Q: The target is a DUF1488 domain-containing protein from Burkholderiaceae: MLAMKGRPGFFAEGRLLTFTLLSQGRDIACAVTRDALERHFLLRRESDDATLVSAFERGLRRIMEVADRKSRALRGARILVTAADLGTA

The starting binder is a nanobody of 118 residues: QVQLVESGGGMVQPGGSLRLSCAASGFDIIFSTLSWVRRAPGKGPEWVSTISPDSSKTNYADSVKGRFTISRDNAKNTLYLQMNSLKPEDTALYYCAAYDLVLGESHWGQGTQVTVSS

The two are predicted to dock like this:
């Protein structure tokens, strides 16, 4: 079962939006970059945190699917979702 | 045990090129801002370049712009510095540094020597 655990966090002035992915009973530490949100989910530059959350929510399904795919390939690693990762969807 | 280990330094003539590597072990760099810092003989540390976790943002000191290129390979847990058109003024001990944006932790390497002379 693929789900997000808890609320997303913000670090480095909104450059990373962190989230915890629950996948097959494991917690996986993930982040998505601001650049990815800007390129794929209509986030304008210099947007505030609430706008970042909205962009993340628009892309939530795709971001979680990419994070899950990468987590299966990179066993035990923290997962970074980038604009390039989302370009193949 | 957390380590950053630089390599690729050496002696080169003016106008030459070198590629520095910095391999991380004991932690991943995927959430880190990564930097190169150098220390020339008789001088304090000088920031050279910085790269964001996804490589979407890079910055360079004016003294190296157009000649040096920072890059990273998160899958290999490694930071790079391509140095072209080297000058005697680039002679220094080059350190890599990692700052984990989530944990707030800093790590530094031991440095690799670059010497540019005729």
């Amino acid at each position: 079962m693929l789900a997000m655990k808890g609320r997303p966090g913000f670090f480095a002035e909104g450059r990373l939006l962190t989230f915890t992915l629950l996948s097959q009973g494991r917690d996986i530490a993930c982040a998505v970059t601001r650049d990815a949100l800007e390129r794929h989910f209509l986030l304008r530059r210099e947007s505030d945190d609430a706008t970042l959350v909205s962009a993340f929510e628009r892309g939530l399904r795709r971001i979680m699917e990419v994070a899950d795919r990468k987590s299966r390939a990179l066993r035990g690693a923290r997962i970074l979702v980038t604009a390039a990762d989302l370009g193949t969807a | 045990q957390v380590q950053l280990v630089e390599s690729g330094g050496g002696m080169v003539q003016p106008g030459g090129s070198l590629r520095l590597s910095c391999a991380a072990s004991g932690f991943d760099i995927i959430f880190s801002t990564l930097s190169w810092v150098r220390r020339a003989p008789g001088k304090g540390p000088e920031w050279v370049s910085t790269i964001s976790p996804d490589s979407s943002k890079t910055n360079y000191a004016d003294s190296v712009k157009g000649r040096f290129t920072i890059s990273r390979d998160n899958a290999k847990n490694t930071l790079y510095l391509q140095m072209n058109s080297l000058k005697p003024e680039d002679t220094a001990l080059y350190y890599c540094a990692a700052y984990d944006l989530v944990l707030g932790e800093s790590h530094w390497g031991q440095g690799t020597q670059v010497t540019v002379s005729s």

Where on the target is the site?

A: It lies mostly on strands, at target F10, A12, R15, L16, T18, A29, C30, A31, T33, I79 and L80, with E13, R78 and T82 in loops and D35 in a helix. Numbering runs sequentially along each chain, with no antibody scheme. All structures and outcomes here are computed predictions, untested by experiment.

Q: Does V102->L, in the binder's CDR3, help or hurt?

A: It is predicted to hurt. Leucine adds a carbon to a hydrophobic side chain, but neither this candidate nor the starting design has a reliable placement on the target, so contacts cannot explain the result. The starting design remains the parent, meaning the best design so far, on which each substitution is made.

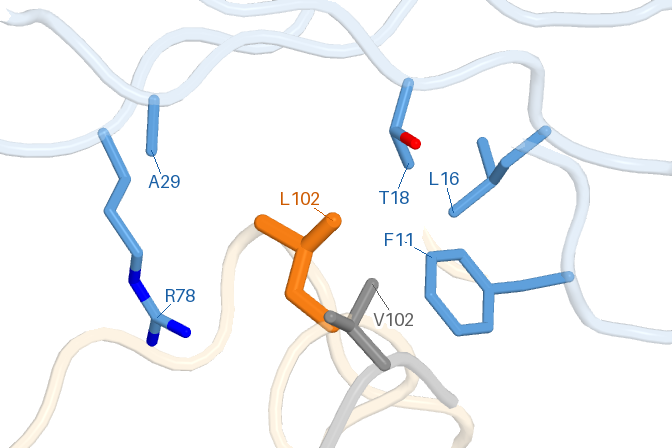
V102->L near target F11, L16, T18, A29 and R78, with the old side chain gray, the new one orange and target residues blue. Each close-up shows one of several predicted models, with close polar atoms joined by dashes; the text goes by what most predictions agree on, which may be fewer bonds.

Q: Does F31->D, in CDR1, make the nanobody bind better?

A: No, predicted binding is worse. An aromatic ring gives way to a small acid. Losing hydrophobic surface may matter, though both poses are too uncertain to say where.

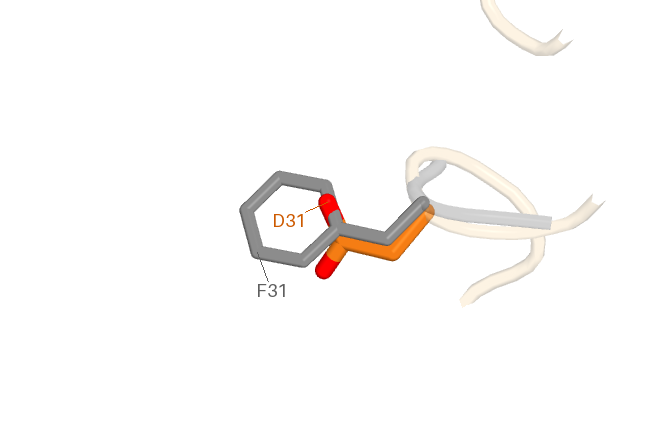
F31->D, with no target residue close enough to be drawn.

Q: Does F31->S improve recognition of the target?

A: No, modelled recognition worsens. There is again no dependable pose, but serine is neutral, which suggests that aspartate's charge is not the only problem at this position.

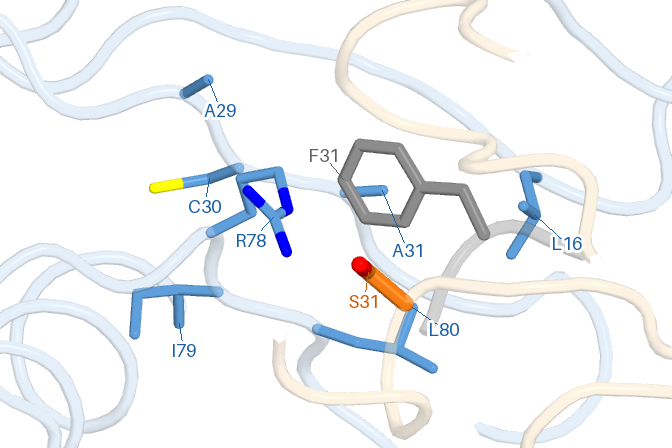
F31->S among target L16, A29, C30, A31, R78, I79 and L80.

Q: Does D100->T, in CDR3, help or hurt?

A: It hurts in the prediction. Threonine removes a negative charge from the loop. With the binder's placement uncertain before and after, no particular contact can be blamed.

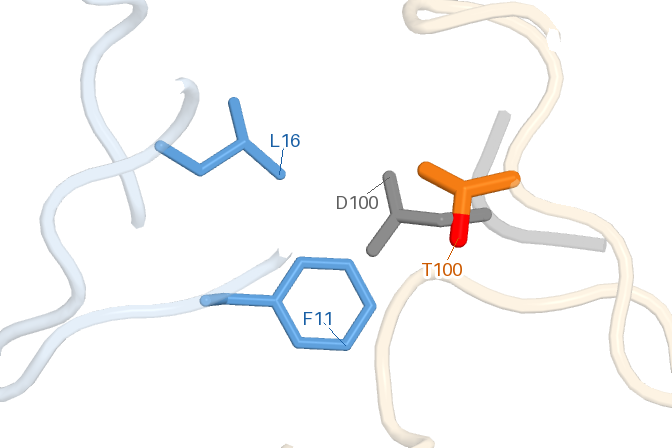
D100->T with target F11 and L16.

Q: Does P53->A, in CDR2, make it bind better?

A: No, it is expected to bind worse. Proline restrains the backbone, so alanine may loosen the loop, but there are no trustworthy contacts to support that inference.

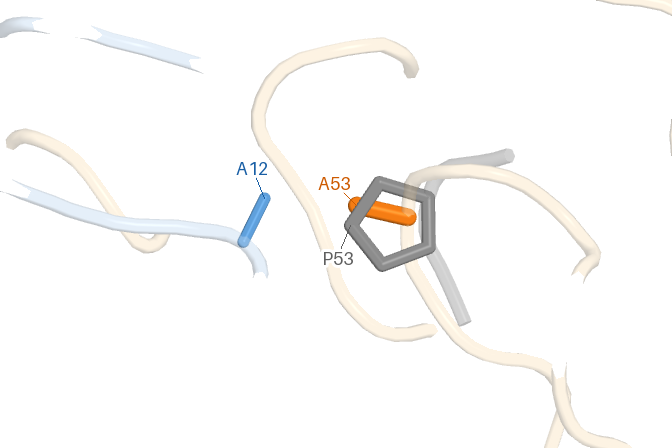
P53->A with target A12.

Q: Does Y99->R, in CDR3, confer improved recognition?

A: Yes, predicted recognition improves greatly. The tyrosine version has no settled pose, whereas this candidate has a well-defined one, with binder R99 forming a salt bridge to target E13. Arginine offers that loop glutamate a positive charge that tyrosine cannot, and the pair plausibly anchors the nanobody. This candidate becomes the parent.

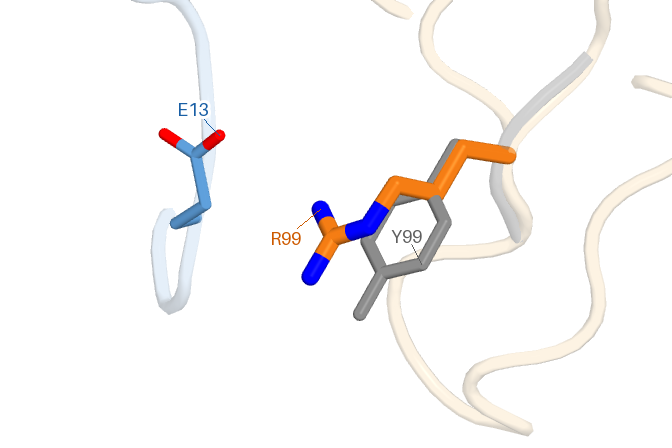
Y99->R with target E13.

Q: On this parent, does V102->L help or hurt?

A: It is predicted to hurt badly. Binder V102 rests against target T18, and with leucine the pose becomes uncertain. Leucine fares worse in both backgrounds, so being hydrophobic seems insufficient here. The compact shape of valine probably fits the strand surface better.

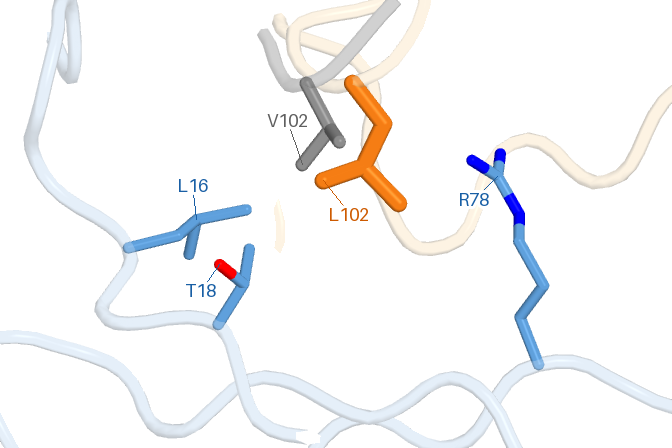
V102->L near target L16, T18 and R78.

Q: And does F31->S make this parent bind better?

A: No, computed binding is far worse. Binder F31 lies against target L16, C30, A31, R78, I79 and L80, a largely hydrophobic patch. Serine is probably too small and polar to cover it, and the candidate has no reliable placement.

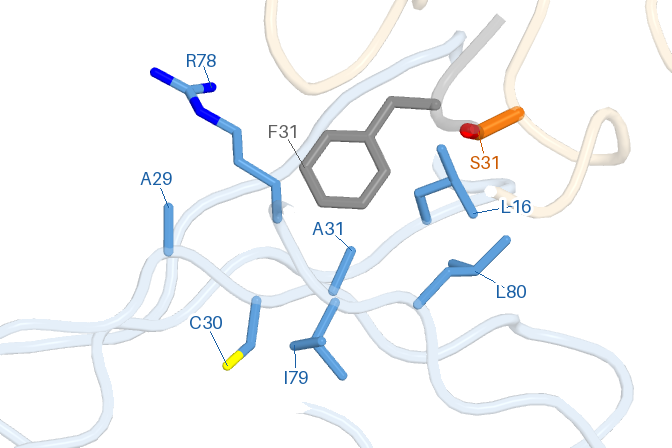
F31->S with target L16, A29, C30, A31, R78, I79 and L80.

Q: Does S56->T, in CDR2, improve recognition?

A: No, predicted recognition is about the same. Both small hydroxyl side chains sit against target D35. Elsewhere, binder D54 loses its contact with target T82, while binder K57 is no longer close to the like charge of target R15. Those changes may offset each other. The parent keeps S56.

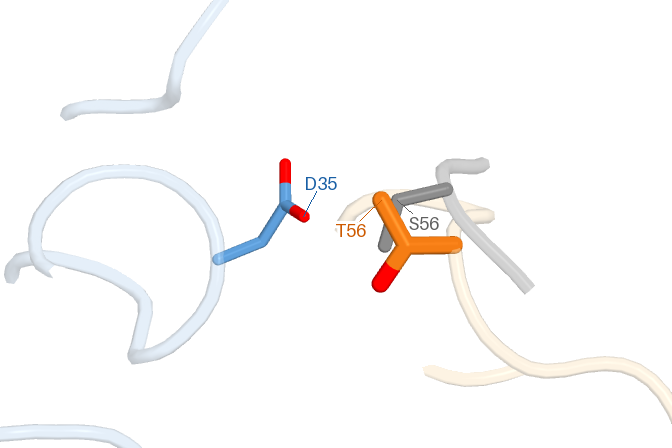
S56->T beside target D35.

Q: Does P53->H help or hurt?

A: It hurts severely in the prediction. Binder P53 touches target L16, and with histidine no clear pose remains. A larger, more polar ring may fit poorly against that leucine, and the loop also loses proline's restraint.

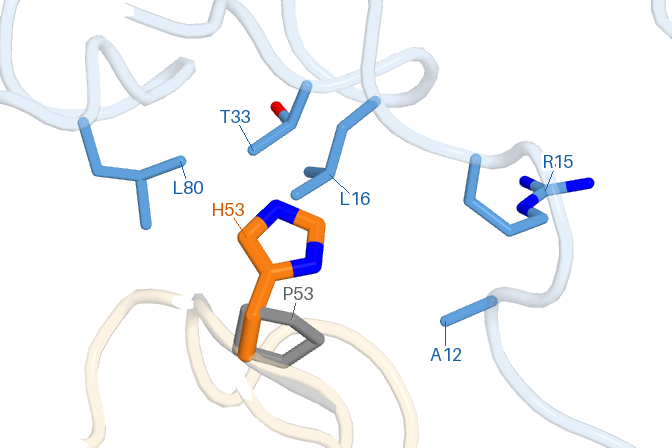
P53->H near target A12, R15, L16, T33 and L80.

Q: Does L103->T, in CDR3, make the nanobody bind better?

A: Yes, predicted binding goes up. Leucine and threonine both only graze target R78, so the contacts do not explain the gain. A smaller, more polar residue may suit a position at the rim of the interface. T103 joins R99 in the parent.

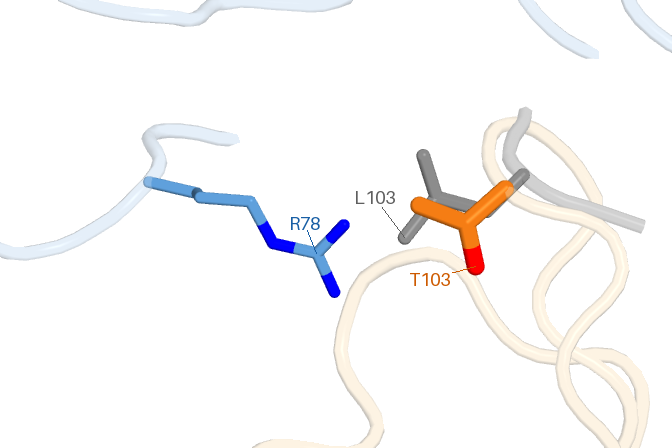
L103->T beside target R78.

Q: Does L101->E, also in CDR3, improve recognition?

A: No, modelled recognition worsens. Binder L101 lies across target E13, R15 and L16, while glutamate contacts target A12 instead. Binder V102 gains a contact with target F11, but binder K57 loses one with target R15, and the salt bridge from binder R99 to target E13 disappears. A new acid so near that pair may disrupt it, besides giving up leucine's nonpolar packing.

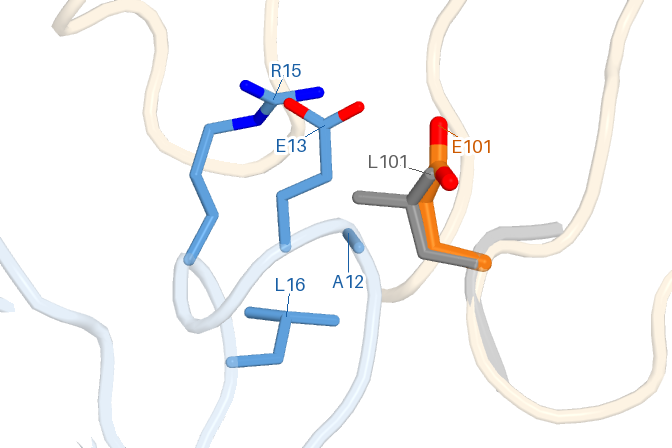
L101->E with target A12, E13, R15 and L16.

Q: Does D54->M, in CDR2, help or hurt?

A: It is expected to hurt a great deal. Binder D54 hydrogen-bonds to target T33 and fits against T33 and T82, although it sits near the like charge of target D35. Methionine removes that charge, yet the pose becomes unreliable. The short side chain and its hydrogen bond appear to be worth more than relief from the repulsion.

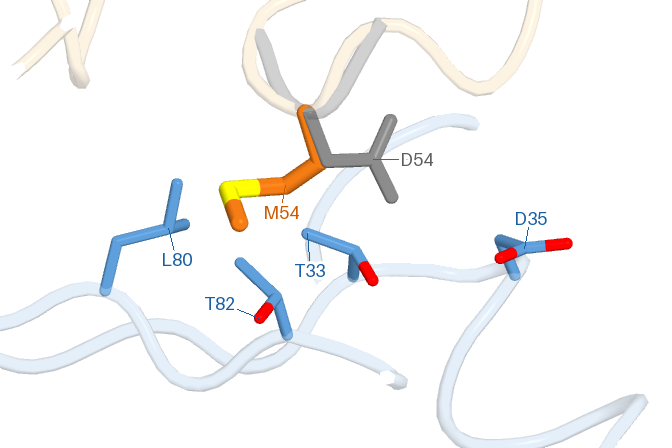
D54->M near target T33, D35, L80 and T82.

Q: Does P53->W make it bind better?

A: No, predicted binding is far worse. The parent's proline meets target L16, whereas the tryptophan candidate cannot be placed with confidence. Crowding could explain tryptophan and histidine, but small alanine also fares worse in the starting design, so proline's particular shape or rigidity probably matters too.

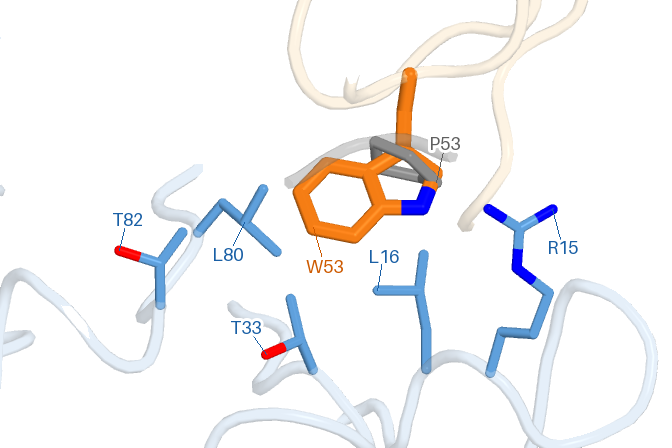
P53->W near target R15, L16, T33, L80 and T82.

Q: Does F31->M confer improved recognition?

A: No, computed recognition is essentially unchanged. Methionine keeps the contacts with target L16, C30, A31 and R78, though not those with I79 and L80. A sizeable hydrophobic side chain seems to serve here even without a ring. The parent keeps F31.

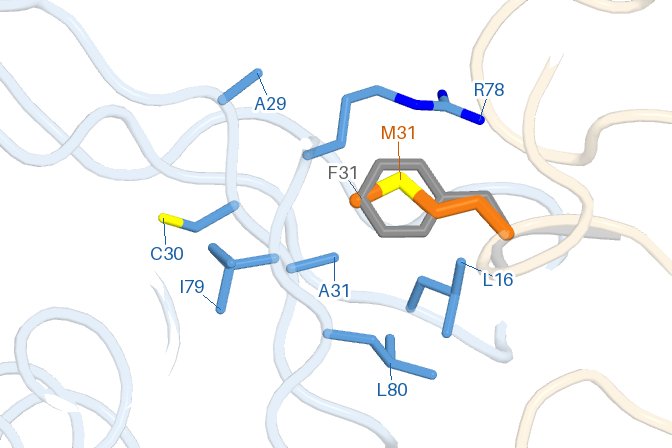
F31->M among target L16, A29, C30, A31, R78, I79 and L80.

Q: Does L101->Y help or hurt?

A: It is predicted to hurt. Tyrosine retains leucine's contacts with target E13, R15 and L16 and adds A12, but neighbouring binder V102 comes away from target T18. The larger ring may shift the loop, so extra contact at one position need not improve the whole interface.

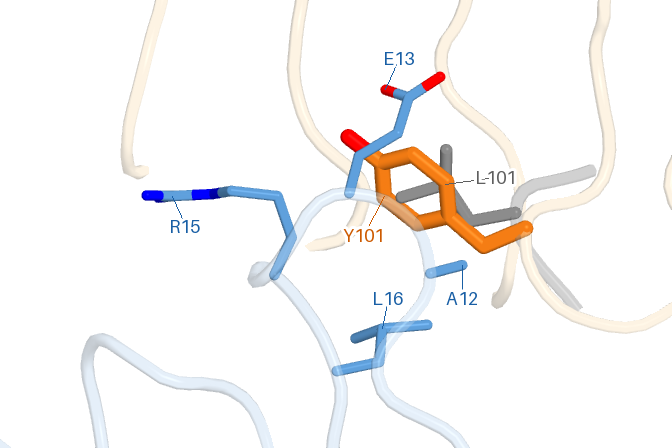
L101->Y with target A12, E13, R15 and L16.

Q: Does D54->Y make the nanobody bind better?

A: No, it is expected to bind far worse. The parent's hydrogen bond to target T33 and contact with target T82 give way to an uncertain pose. Tyrosine can form hydrogen bonds, but its hydroxyl lies much farther from the backbone. Like methionine, it is probably a poor match for a spot that suits a short polar group.

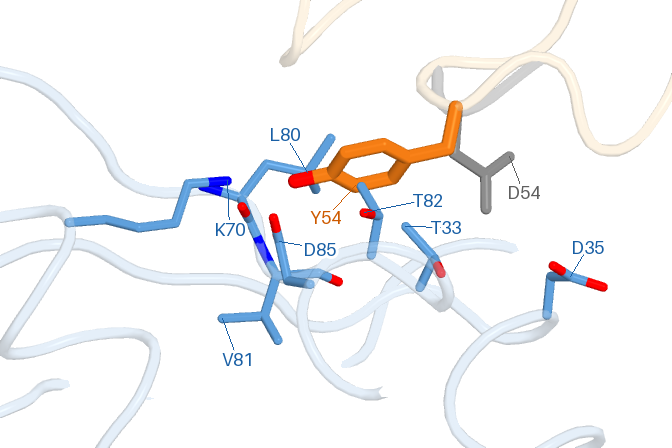
D54->Y near target T33, D35, K70, L80, V81, T82 and D85.

Q: Does F31->E improve recognition?

A: No, predicted recognition worsens sharply. Phenylalanine covers the patch around target L16, A31 and L80, and glutamate leaves no dependable pose. Although target R78 is nearby, burying a charge on that mostly nonpolar surface is likely costly. This agrees with aspartate and serine faring worse while methionine is tolerated.

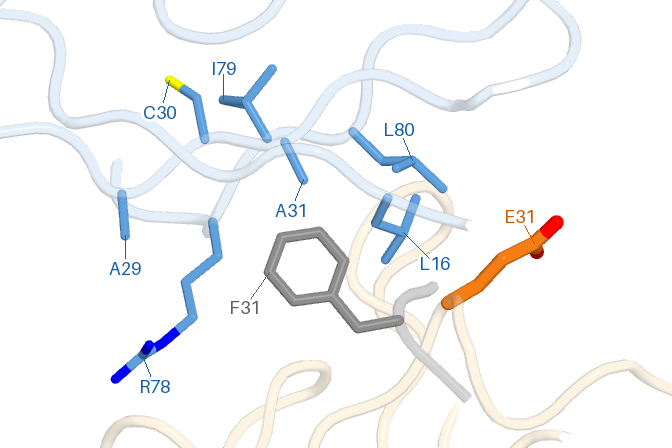
F31->E among target L16, A29, C30, A31, R78, I79 and L80.

Q: Does G104->R, in CDR3, help or hurt?

A: It helps in the prediction. Neither residue makes a consistent contact with the target, and binder K57 loses its contact with target R15, so the contacts leave the gain unexplained. Replacing a flexible glycine might steady the loop. R104 is carried into the parent.

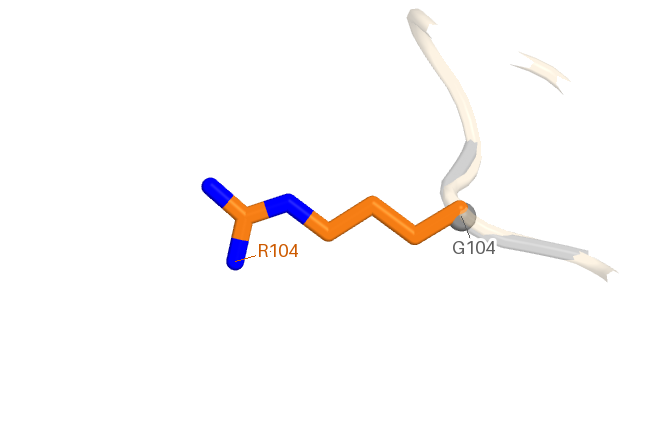
G104->R, with no target residue close enough to be drawn.

Q: Which candidate ranks best overall?

A: The one carrying Y99->R/L103->T/G104->R, which ranks far above the starting design and has a confidently predicted interface. Its sequence is: QVQLVESGGGMVQPGGSLRLSCAASGFDIIFSTLSWVRRAPGKGPEWVSTISPDSSKTNYADSVKGRFTISRDNAKNTLYLQMNSLKPEDTALYYCAARDLVTRESHWGQGTQVTVSS

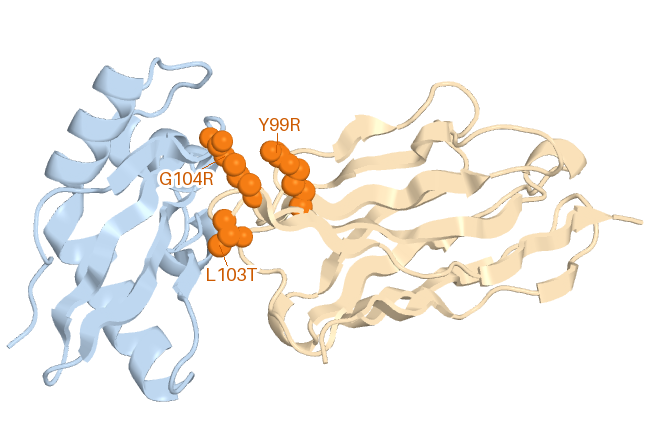
The whole final complex, with the target pale blue, the binder pale orange and the side chains from Y99->R/L103->T/G104->R as orange spheres.

Q: What does this target want from a binder?

A: The predictions favor a hydrophobic centre flanked by charge pairs. Binder position 31 needs a large nonpolar side chain, phenylalanine or methionine, on the patch around target L16, C30 and A31, with binder I30 alongside on target R78, I79 and L80. Binder R99 pairs with target E13 and accounts for the largest predicted gain. Binder D28 and D100 both form salt bridges with target R78, although no candidate probes D28 or I30.

Close fit is favored around that centre. Binder P53 meets target L16, binder L101 spans target E13, R15 and L16, and binder V102 rests on target F10 and T18. Short polar residues supply hydrogen bonds, from binder D54 to target T33 and from binder S56 to target R15, and threonine does about as well at 56. Binder T103 and R104 are preferred despite little or no direct contact.

In the binder, the predictions argue against small polar or acidic residues at 31, replacing the proline at 53, bulky hydrophobic residues at 54, threonine at 100, an acid or a large ring at 101, and even the modest step from valine to leucine at 102.